Side-chain substitutions in a minibinder against an archaeal DUF211 protein

The target was a DUF211 domain-containing protein from Archaea.

Target sequence: MNTRKMPDKHELVLTRLVLDVLKPHKPGMVEFAQALTGLRGVTKVEVSIIEVDADTETVKLTVEGNNINFEQIANTVKQLGAAVHSVDQVTYSHPTKQQT

Starting binder sequence: MTLEERLVKLLLKLAKKASIEVVSPNEIILYLQITDTDFVKATWPKKQAQYSLKKWQKEKARLVKEDAPEKEIEKADDEVQMDKIMLELMKEAQ

Predicted complex (target, then binder):
């Protein structure tokens, strides 16, 4: 008999979000990424420039953490003057995962 | 002061700790620790650092010409210096 169909506590939280973001020249890439680290649950922000046009930069933005909030992240990106062009990846993880 | 030390000093305005990895003559990565638990990884292809430098040089020149607040000019100049140093480090890796 299999009694582990559902764990005692079953929670999935957002732990990784990869966005294609259209960013104006200001703020700079490092300052842009640093601003996102202040958001709920965020522990790591990775930013890579994919393409640079005359007025904007296309960046791959990876936000990692514990129970991060998509709406908060997207709103902060907009407050920084950027636009989310696409959501490329989302990752949900079980917080009670055993680690060796 | 080495180029790496100069770049780290600029990055420490934004982070508690910083380190740099010159991956190749065409790519550099900046690693920042913002707090004990918060990190930034910023990847710069050479082409994008060259473009960033041109954009920040133009922006700094505009701010100076328009007599913008000194703090704003300083931030633009910091961006110019970071891009210049990143490009110099990648050139040295050739």
């Amino acid at each position: 008999m299999n009694t582990r169909k559902m764990p005692d506590k079953h929670e999935l939280v957002l732990t990784r979000l990869v966005l294609d973001v259209l960013k104006p020249h200001k703020p700079g890439m490092v300052e842009f990424a640093q601003a996102l680290t202040g958001l709920r649950g965020v522990t790591k922000v990775e930013v890579s420039i994919i393409e640079v046009d005359a007025d904007t930069e296309t960046v791959k933005l990876t936000v990692e953490g514990n129970n991060i909030n998509f709406e908060q992240i997207a709103n902060t990106v907009k407050q920084l003057g950027a636009a989310v062009h696409s959501v490329d990846q989302v990752t949900y993880s079980h917080p009670t995962k055993q680690q060796t | 002061m080495t180029l790496e030390e100069r770049l780290v000093k600029l990055l420490l305005k934004l982070a508690k700790k910083a380190s740099i990895e010159v991956v190749s003559p065409n790519e550099i990565i900046l690693y920042l620790q913002i707090t004990d638990t918060d990190f930034v990884k910023a990847t710069w292809p050479k082409k994008q650092a060259q473009y960033s430098l041109k954009k920040w040089q133009k922006e700094k020149a505009r701010l100076v010409k328009e007599d913008a607040p000194e703090k704003e000019i300083e931030k633009a100049d910091d961006e110019v210096q970071m891009d210049k140093i990143m490009l110099e480090l990648m050139k040295e890796a050739q």

All structures and changes in binding described here were predicted by computer, and none was measured in the lab.

The first mutant carried Leu14→Val in the binder's first helix, where leucine lay against target Val30 and Gln34 and hydrogen-bonded to Gln34 through its backbone. Predicted affinity decreased, and the starting design remained the current lead. The mutant could not be placed reliably on the target, but valine may simply have been too short to fill the space.

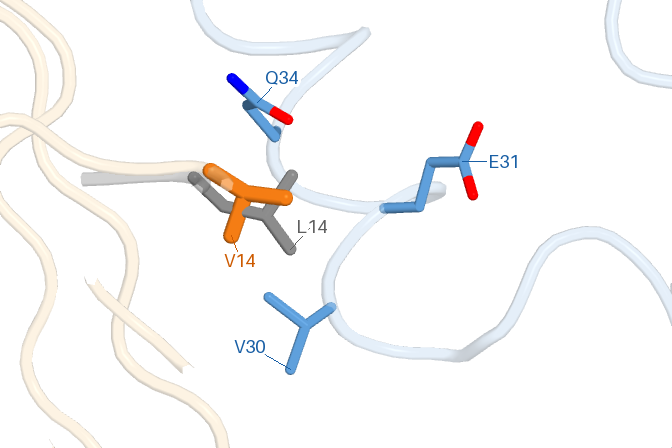
Binder Leu14→Val, with the old side chain in gray, the new one in orange, and target Val30, Glu31 and Gln34 in blue. Only one of the repeated predictions is pictured each time, with dashes for its possible hydrogen bonds; the text follows the consensus of the predictions, so the two can differ.

Next, Ile34→Trp was paired with Thr37→Tyr. Binder Ile34, in the second strand, rested on target Gln34, while binder Thr37, in a loop, only grazed target Thr43. The result was a poorer predicted binder, with no dependable bound arrangement. Two large rings may have crowded this edge of the interface, though neither could be blamed individually.

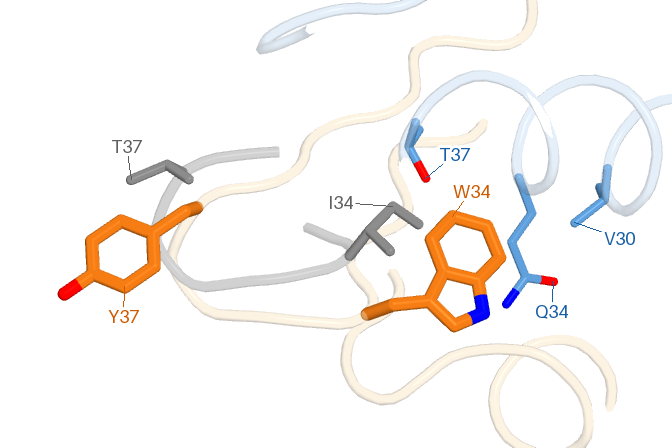
Binder Ile34→Trp and Thr37→Tyr, with target Val30, Gln34 and Thr37.

Glu59→Pro and Arg62→His both changed the binder's second helix, where Glu59 formed a salt bridge with target Lys26 and Arg62 held a positive charge near that same lysine. The modelled interface deteriorated, and the binder's placement became uncertain. Proline cannot make the salt bridge and tends to disrupt helices, which could have outweighed any relief from removing arginine.

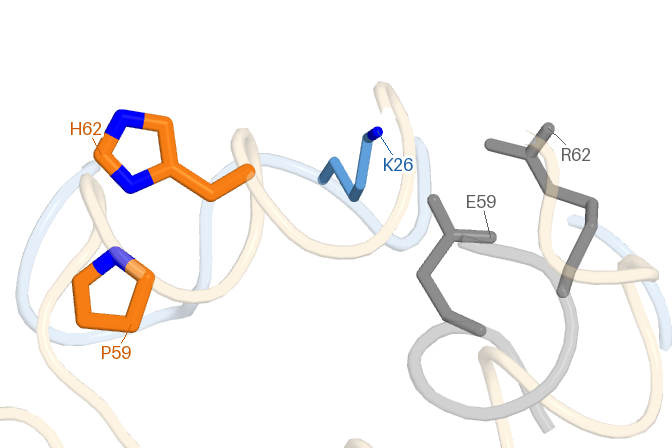
Binder Glu59→Pro and Arg62→His, overlaid on the earlier design's pose beside target Lys26.

Another mutant combined Leu11→Met with Lys41→Arg. Binder Leu11, in the first helix, brushed target Val30. Binder Lys41, in the third strand, made backbone hydrogen bonds with target Val45 and Val47 and leaned on Glu46. Predicted affinity was essentially unchanged, and neither substitution was kept. Arginine preserved the backbone bonds, reached target Lys44 and formed a salt bridge with Glu46, but methionine found no stable partner and binder Leu14 lost its packing against target Gln34. Gains and losses may have cancelled.

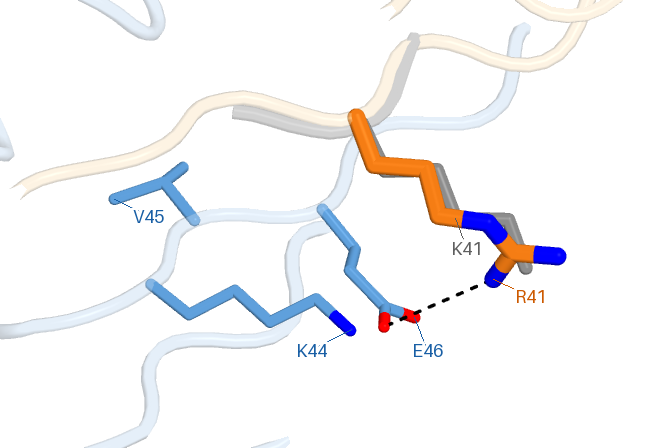
Binder Lys41→Arg, with target Lys44, Val45 and Glu46.

In the binder's third helix, Glu79→Leu removed a negative charge that sat close to another, target Glu31. This was predicted to impair binding, and no trustworthy complex emerged to show why. Perhaps a greasy side chain was poorly suited to such charged surroundings.

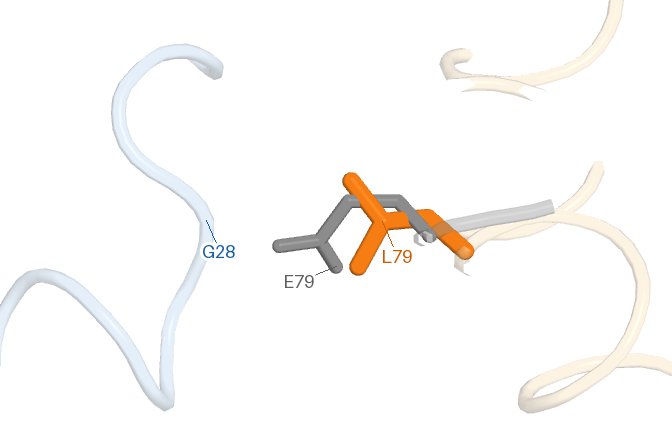
Binder Glu79→Leu, with target Gly28.

Ile34→Leu and Phe39→Tyr came together. Binder Ile34 touched target Gln34, and binder Phe39, in the third strand, paired its backbone with target Thr43 and Val45. Predicted affinity fell, leaving the starting design as the current lead. With the bound position unresolved, there were no contacts to explain the cost of these conservative substitutions.

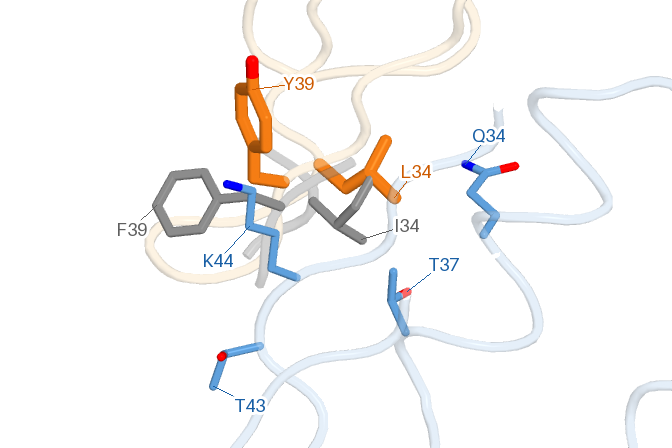
Binder Ile34→Leu and Phe39→Tyr, with target Gln34, Thr37, Thr43 and Lys44.

Asp38→Lys reversed a charge in the binder's third strand, where aspartate lay against target Thr37. The modelled interface improved greatly, and this mutant became the current lead. Lysine kept that contact and added hydrogen bonds to the backbone of target Thr37 and Val42. Its long, positive side chain probably suited the backbone carbonyl oxygens there, to which a charged aspartate cannot donate a hydrogen bond. Elsewhere, binder Leu11 settled onto target Val30, while binder Leu14 lost its contacts with target Gln34.

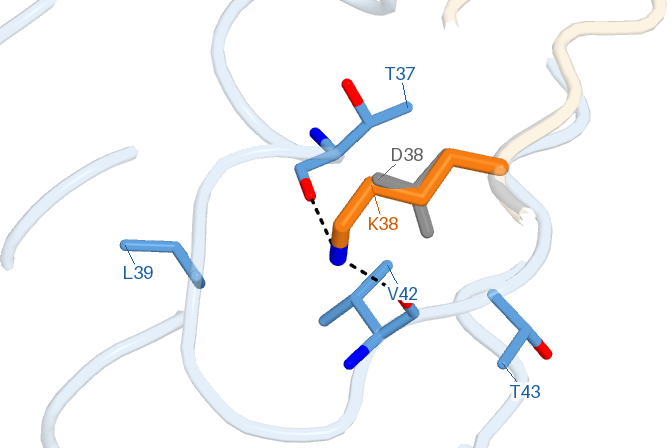
Binder Asp38→Lys, with target Thr37, Leu39, Val42 and Thr43.

Lys38→Leu then exchanged the binder side chain that bonded to target Thr37 and Val42 for a nonpolar one. This was a far poorer predicted binder, so lysine stayed. The mutant had no well-defined position on the target. Since leucine also lacks aspartate's negative charge, lysine's advantage probably came from its amino group rather than from removal of the acid alone.

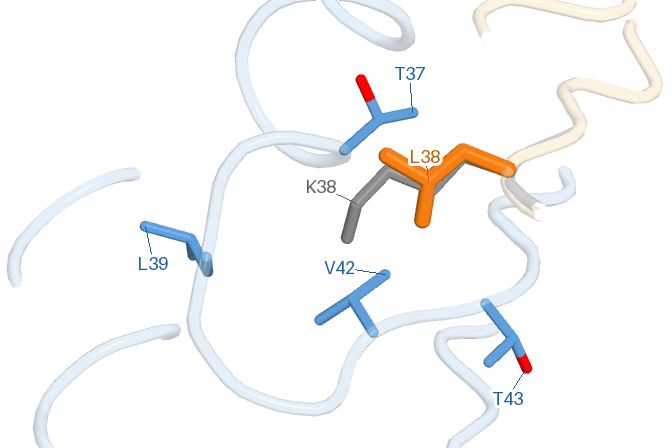
Binder Lys38→Leu, with target Thr37, Leu39, Val42 and Thr43.

Back in the binder's first helix, Leu14→Ile reshaped a side chain that now rested only on target Val30. Predicted affinity held steady, and leucine was retained. Isoleucine covered the same valine, apparently an adequate replacement, although binder Leu11 lost its own contact there.

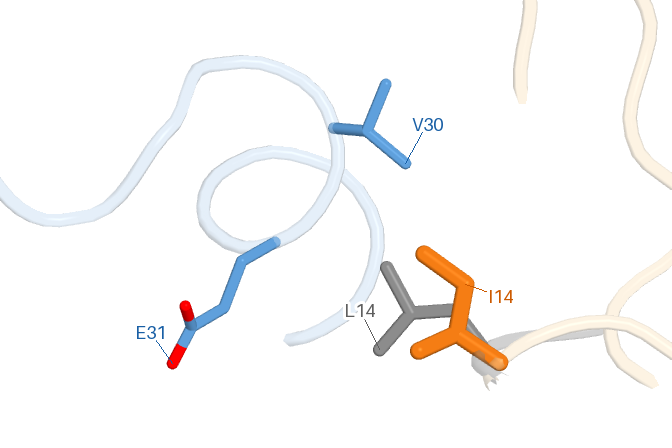
Binder Leu14→Ile, with target Val30 and Glu31.

The next mutant joined Trp44→Phe, in the binder's third strand, with Lys55→Trp, in its second helix. Trp44 had contacted target Met29, and Lys55 target His25. Predicted affinity increased, and both substitutions joined Lys38 in the current lead. Phe44 touched target Val30 as well as Met29, and Trp55 lay across target His25 and Lys26. Binder Lys47 also reached target Val52, and binder Glu72 gained a salt bridge to target Lys26, against which binder Glu59 no longer packed. The smaller ring may have fitted the hydrophobic patch better, or the new tryptophan may have given the target loop a broader surface to rest on. Neither substitution was tested alone.

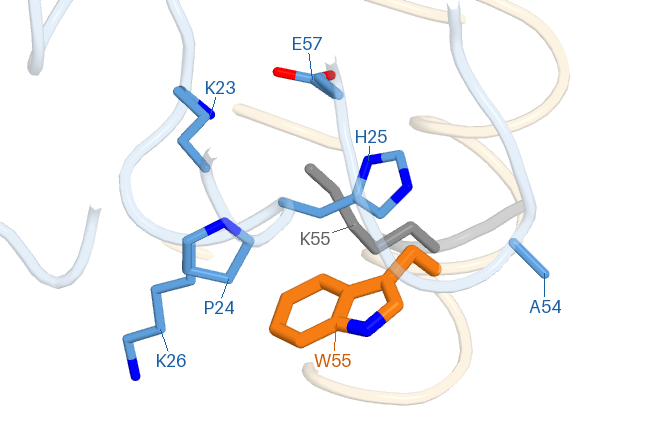
Binder Lys55→Trp, with nearby target residues including His25, Lys26 and Ala54.

Phe39→Trp and Lys75→Asn followed. Binder Phe39 shared backbone hydrogen bonds with target Thr43 and Val45, while Lys75, in the binder's third helix, formed a salt bridge with target Glu31. The modelled interface was about as good as before, and the pair was not adopted. Tryptophan kept the backbone bonds, asparagine scarcely reached Glu31, and the bridge from binder Glu72 to target Lys26 disappeared. Those salt bridges may have contributed little, unless tryptophan made up for them.

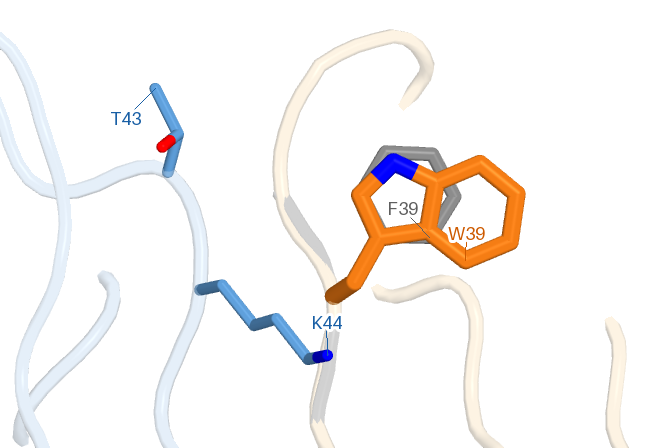
Binder Phe39→Trp, with target Thr43 and Lys44.

Glu79→Arg reversed the binder charge that faced target Glu31. Predicted binding neither improved nor worsened appreciably, so glutamate remained. Arginine lay against Glu31 and formed a salt bridge with it, but binder Lys75 lost its own bridge to that residue. One pairing seems merely to have replaced another.

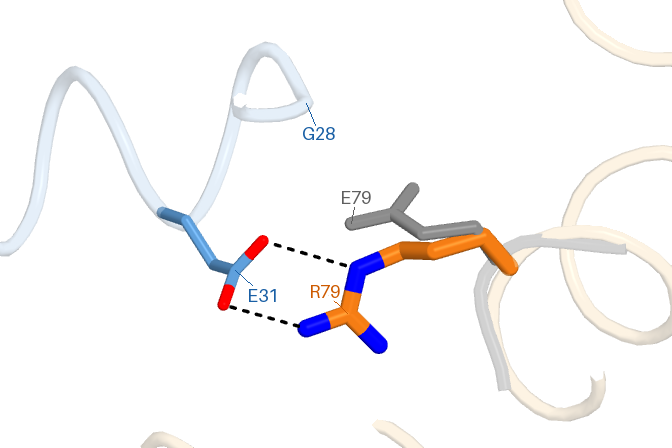
Binder Glu79→Arg, with target Gly28 and Glu31.

In the binder's second strand, Leu30→Ile altered a residue in only glancing contact with target Val30. The mutant was a comparable predicted binder and was set aside. Isoleucine made no consistent contact with the target, so there was probably little at stake in this swap.

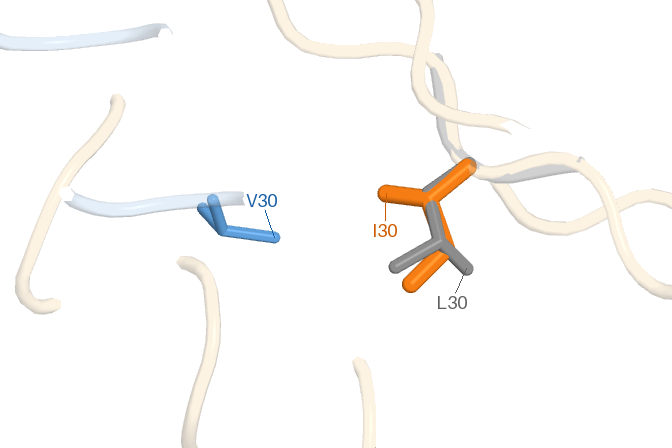
Binder Leu30→Ile, with target Val30.

Leu14→Ile was then tried in the current lead, where binder Leu14 touched target Val30 and Glu31. Predicted affinity hardly moved, and leucine stayed. Isoleucine kept Val30 and traded Glu31 for Gln34, apparently an even exchange along the target helix.

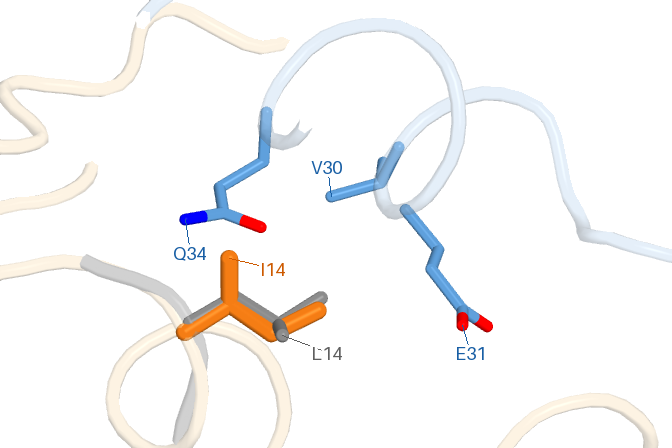
Binder Leu14→Ile, with target Val30, Glu31 and Gln34.

Tyr51→Thr, in the binder's second helix, replaced a ring that spanned target Val52, Asp53 and Ala54. It made little difference to predicted binding and was not carried forward. Threonine reached only Val52, and binder Gln48 lost contact with that valine. The contacts did not explain why this loss of packing cost so little.

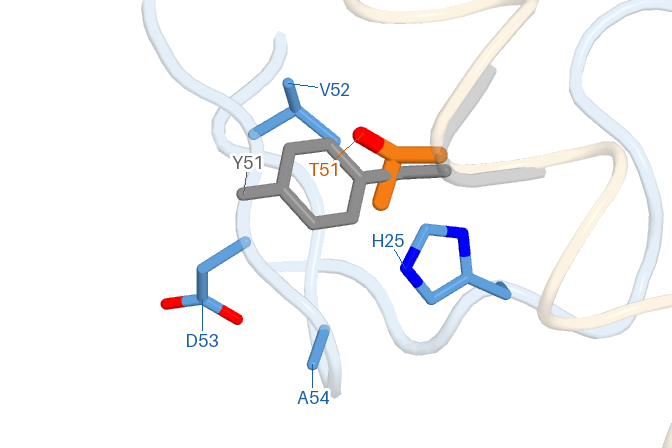
Binder Tyr51→Thr, with target His25, Val52, Asp53 and Ala54.

Val40→Tyr changed a residue of the binder's third strand that sat against target Ala33. The modelled interface deteriorated sharply, and valine was kept. Tyrosine contacted target Met29, Val30, Ala33, Val45 and Val47 and hydrogen-bonded to the Met29 backbone. Binder Leu14 gained a backbone hydrogen bond to target Gln34, but binder Leu11, Leu14 and Thr43 lost their packing against target Val30, Glu31 and Ser48, respectively. Despite its many contacts, the ring probably acted as a wedge in a space better suited to valine.

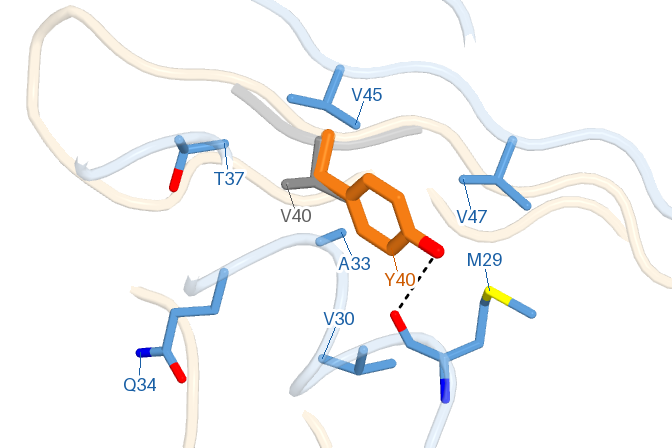
Binder Val40→Tyr, with surrounding target residues including Met29, Val30, Ala33, Val45 and Val47.

Lys47→Tyr and Gln48→Tyr altered neighbors in the binder's second helix. Both original residues touched target Val52, and Gln48 also met target Ile49 and hydrogen-bonded to Glu57. Predicted affinity was much the same, and the current lead stood. The tyrosines preserved those contacts, with Tyr47 extending to target Ile49 and Tyr48 lying against target Met29 and Glu57. Binder Lys38 and Tyr51 also gained contacts, so it was unclear why no benefit followed.

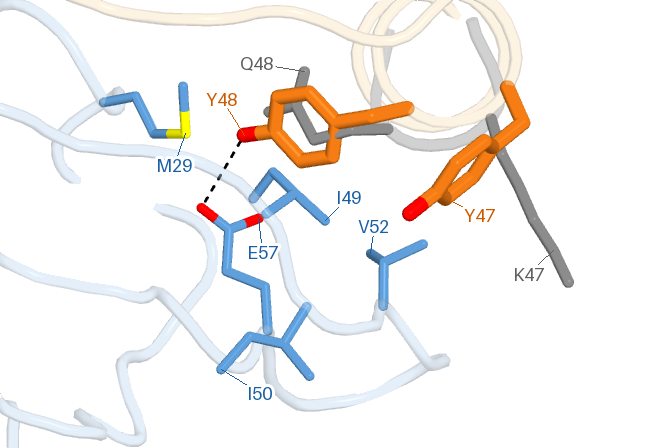
Binder Lys47→Tyr and Gln48→Tyr, with target Met29, Ile49, Ile50, Val52 and Glu57.

Leu14→Phe placed a ring where the binder's leucine met target Val30 and Glu31. This gave a similar predicted binder and was not kept. Phenylalanine touched the same residues, suggesting that the site had room for several large hydrophobic shapes.

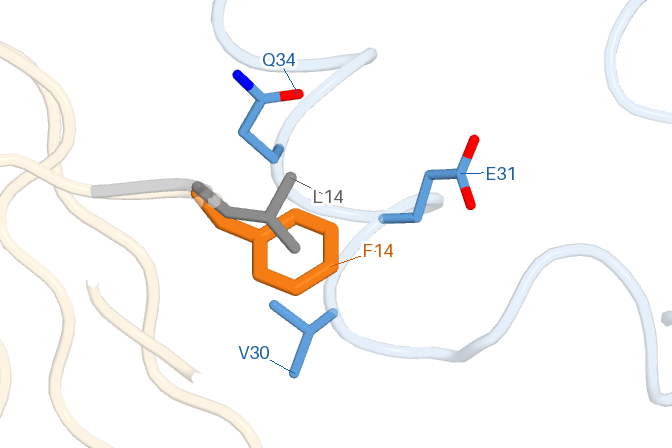
Binder Leu14→Phe, with target Val30, Glu31 and Gln34.

The best design overall carried Asp38→Lys, Trp44→Phe and Lys55→Trp. It was a far better predicted binder than the start, with a confidently modelled interface.

Final binder sequence: MTLEERLVKLLLKLAKKASIEVVSPNEIILYLQITDTKFVKATFPKKQAQYSLKWWQKEKARLVKEDAPEKEIEKADDEVQMDKIMLELMKEAQ

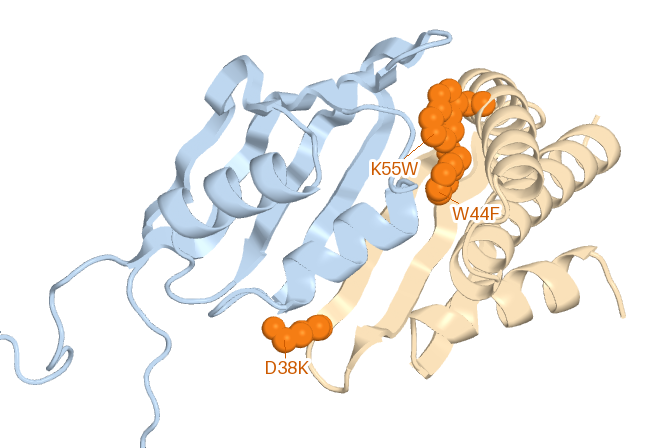
The final complex, with the target in pale blue, the binder in pale orange, and side chains that differ from the start as orange spheres.

Against this target, the predictions favored a binder strand that paired its backbone, at positions 39, 41 and 43, with target Thr43, Val45 and Val47. On that strand, they preferred lysine at 38, donating hydrogen bonds to the target backbone at Thr37 and Val42, and a compact valine at 40, facing target Ala33. Binder Phe44 and Trp55 were favored as a pair, covering target Met29, Val30, His25 and Lys26. Binder position 14 accepted leucine, isoleucine or phenylalanine against target Val30.

The predictions argued against aspartate or leucine at binder position 38 and tyrosine at 40. In the starting design, they also disfavored valine at 14, leucine at 79, and the double substitutions that replaced Ile34 or put proline in the second helix. Extra contacts or a new salt bridge did not by themselves ensure higher predicted affinity.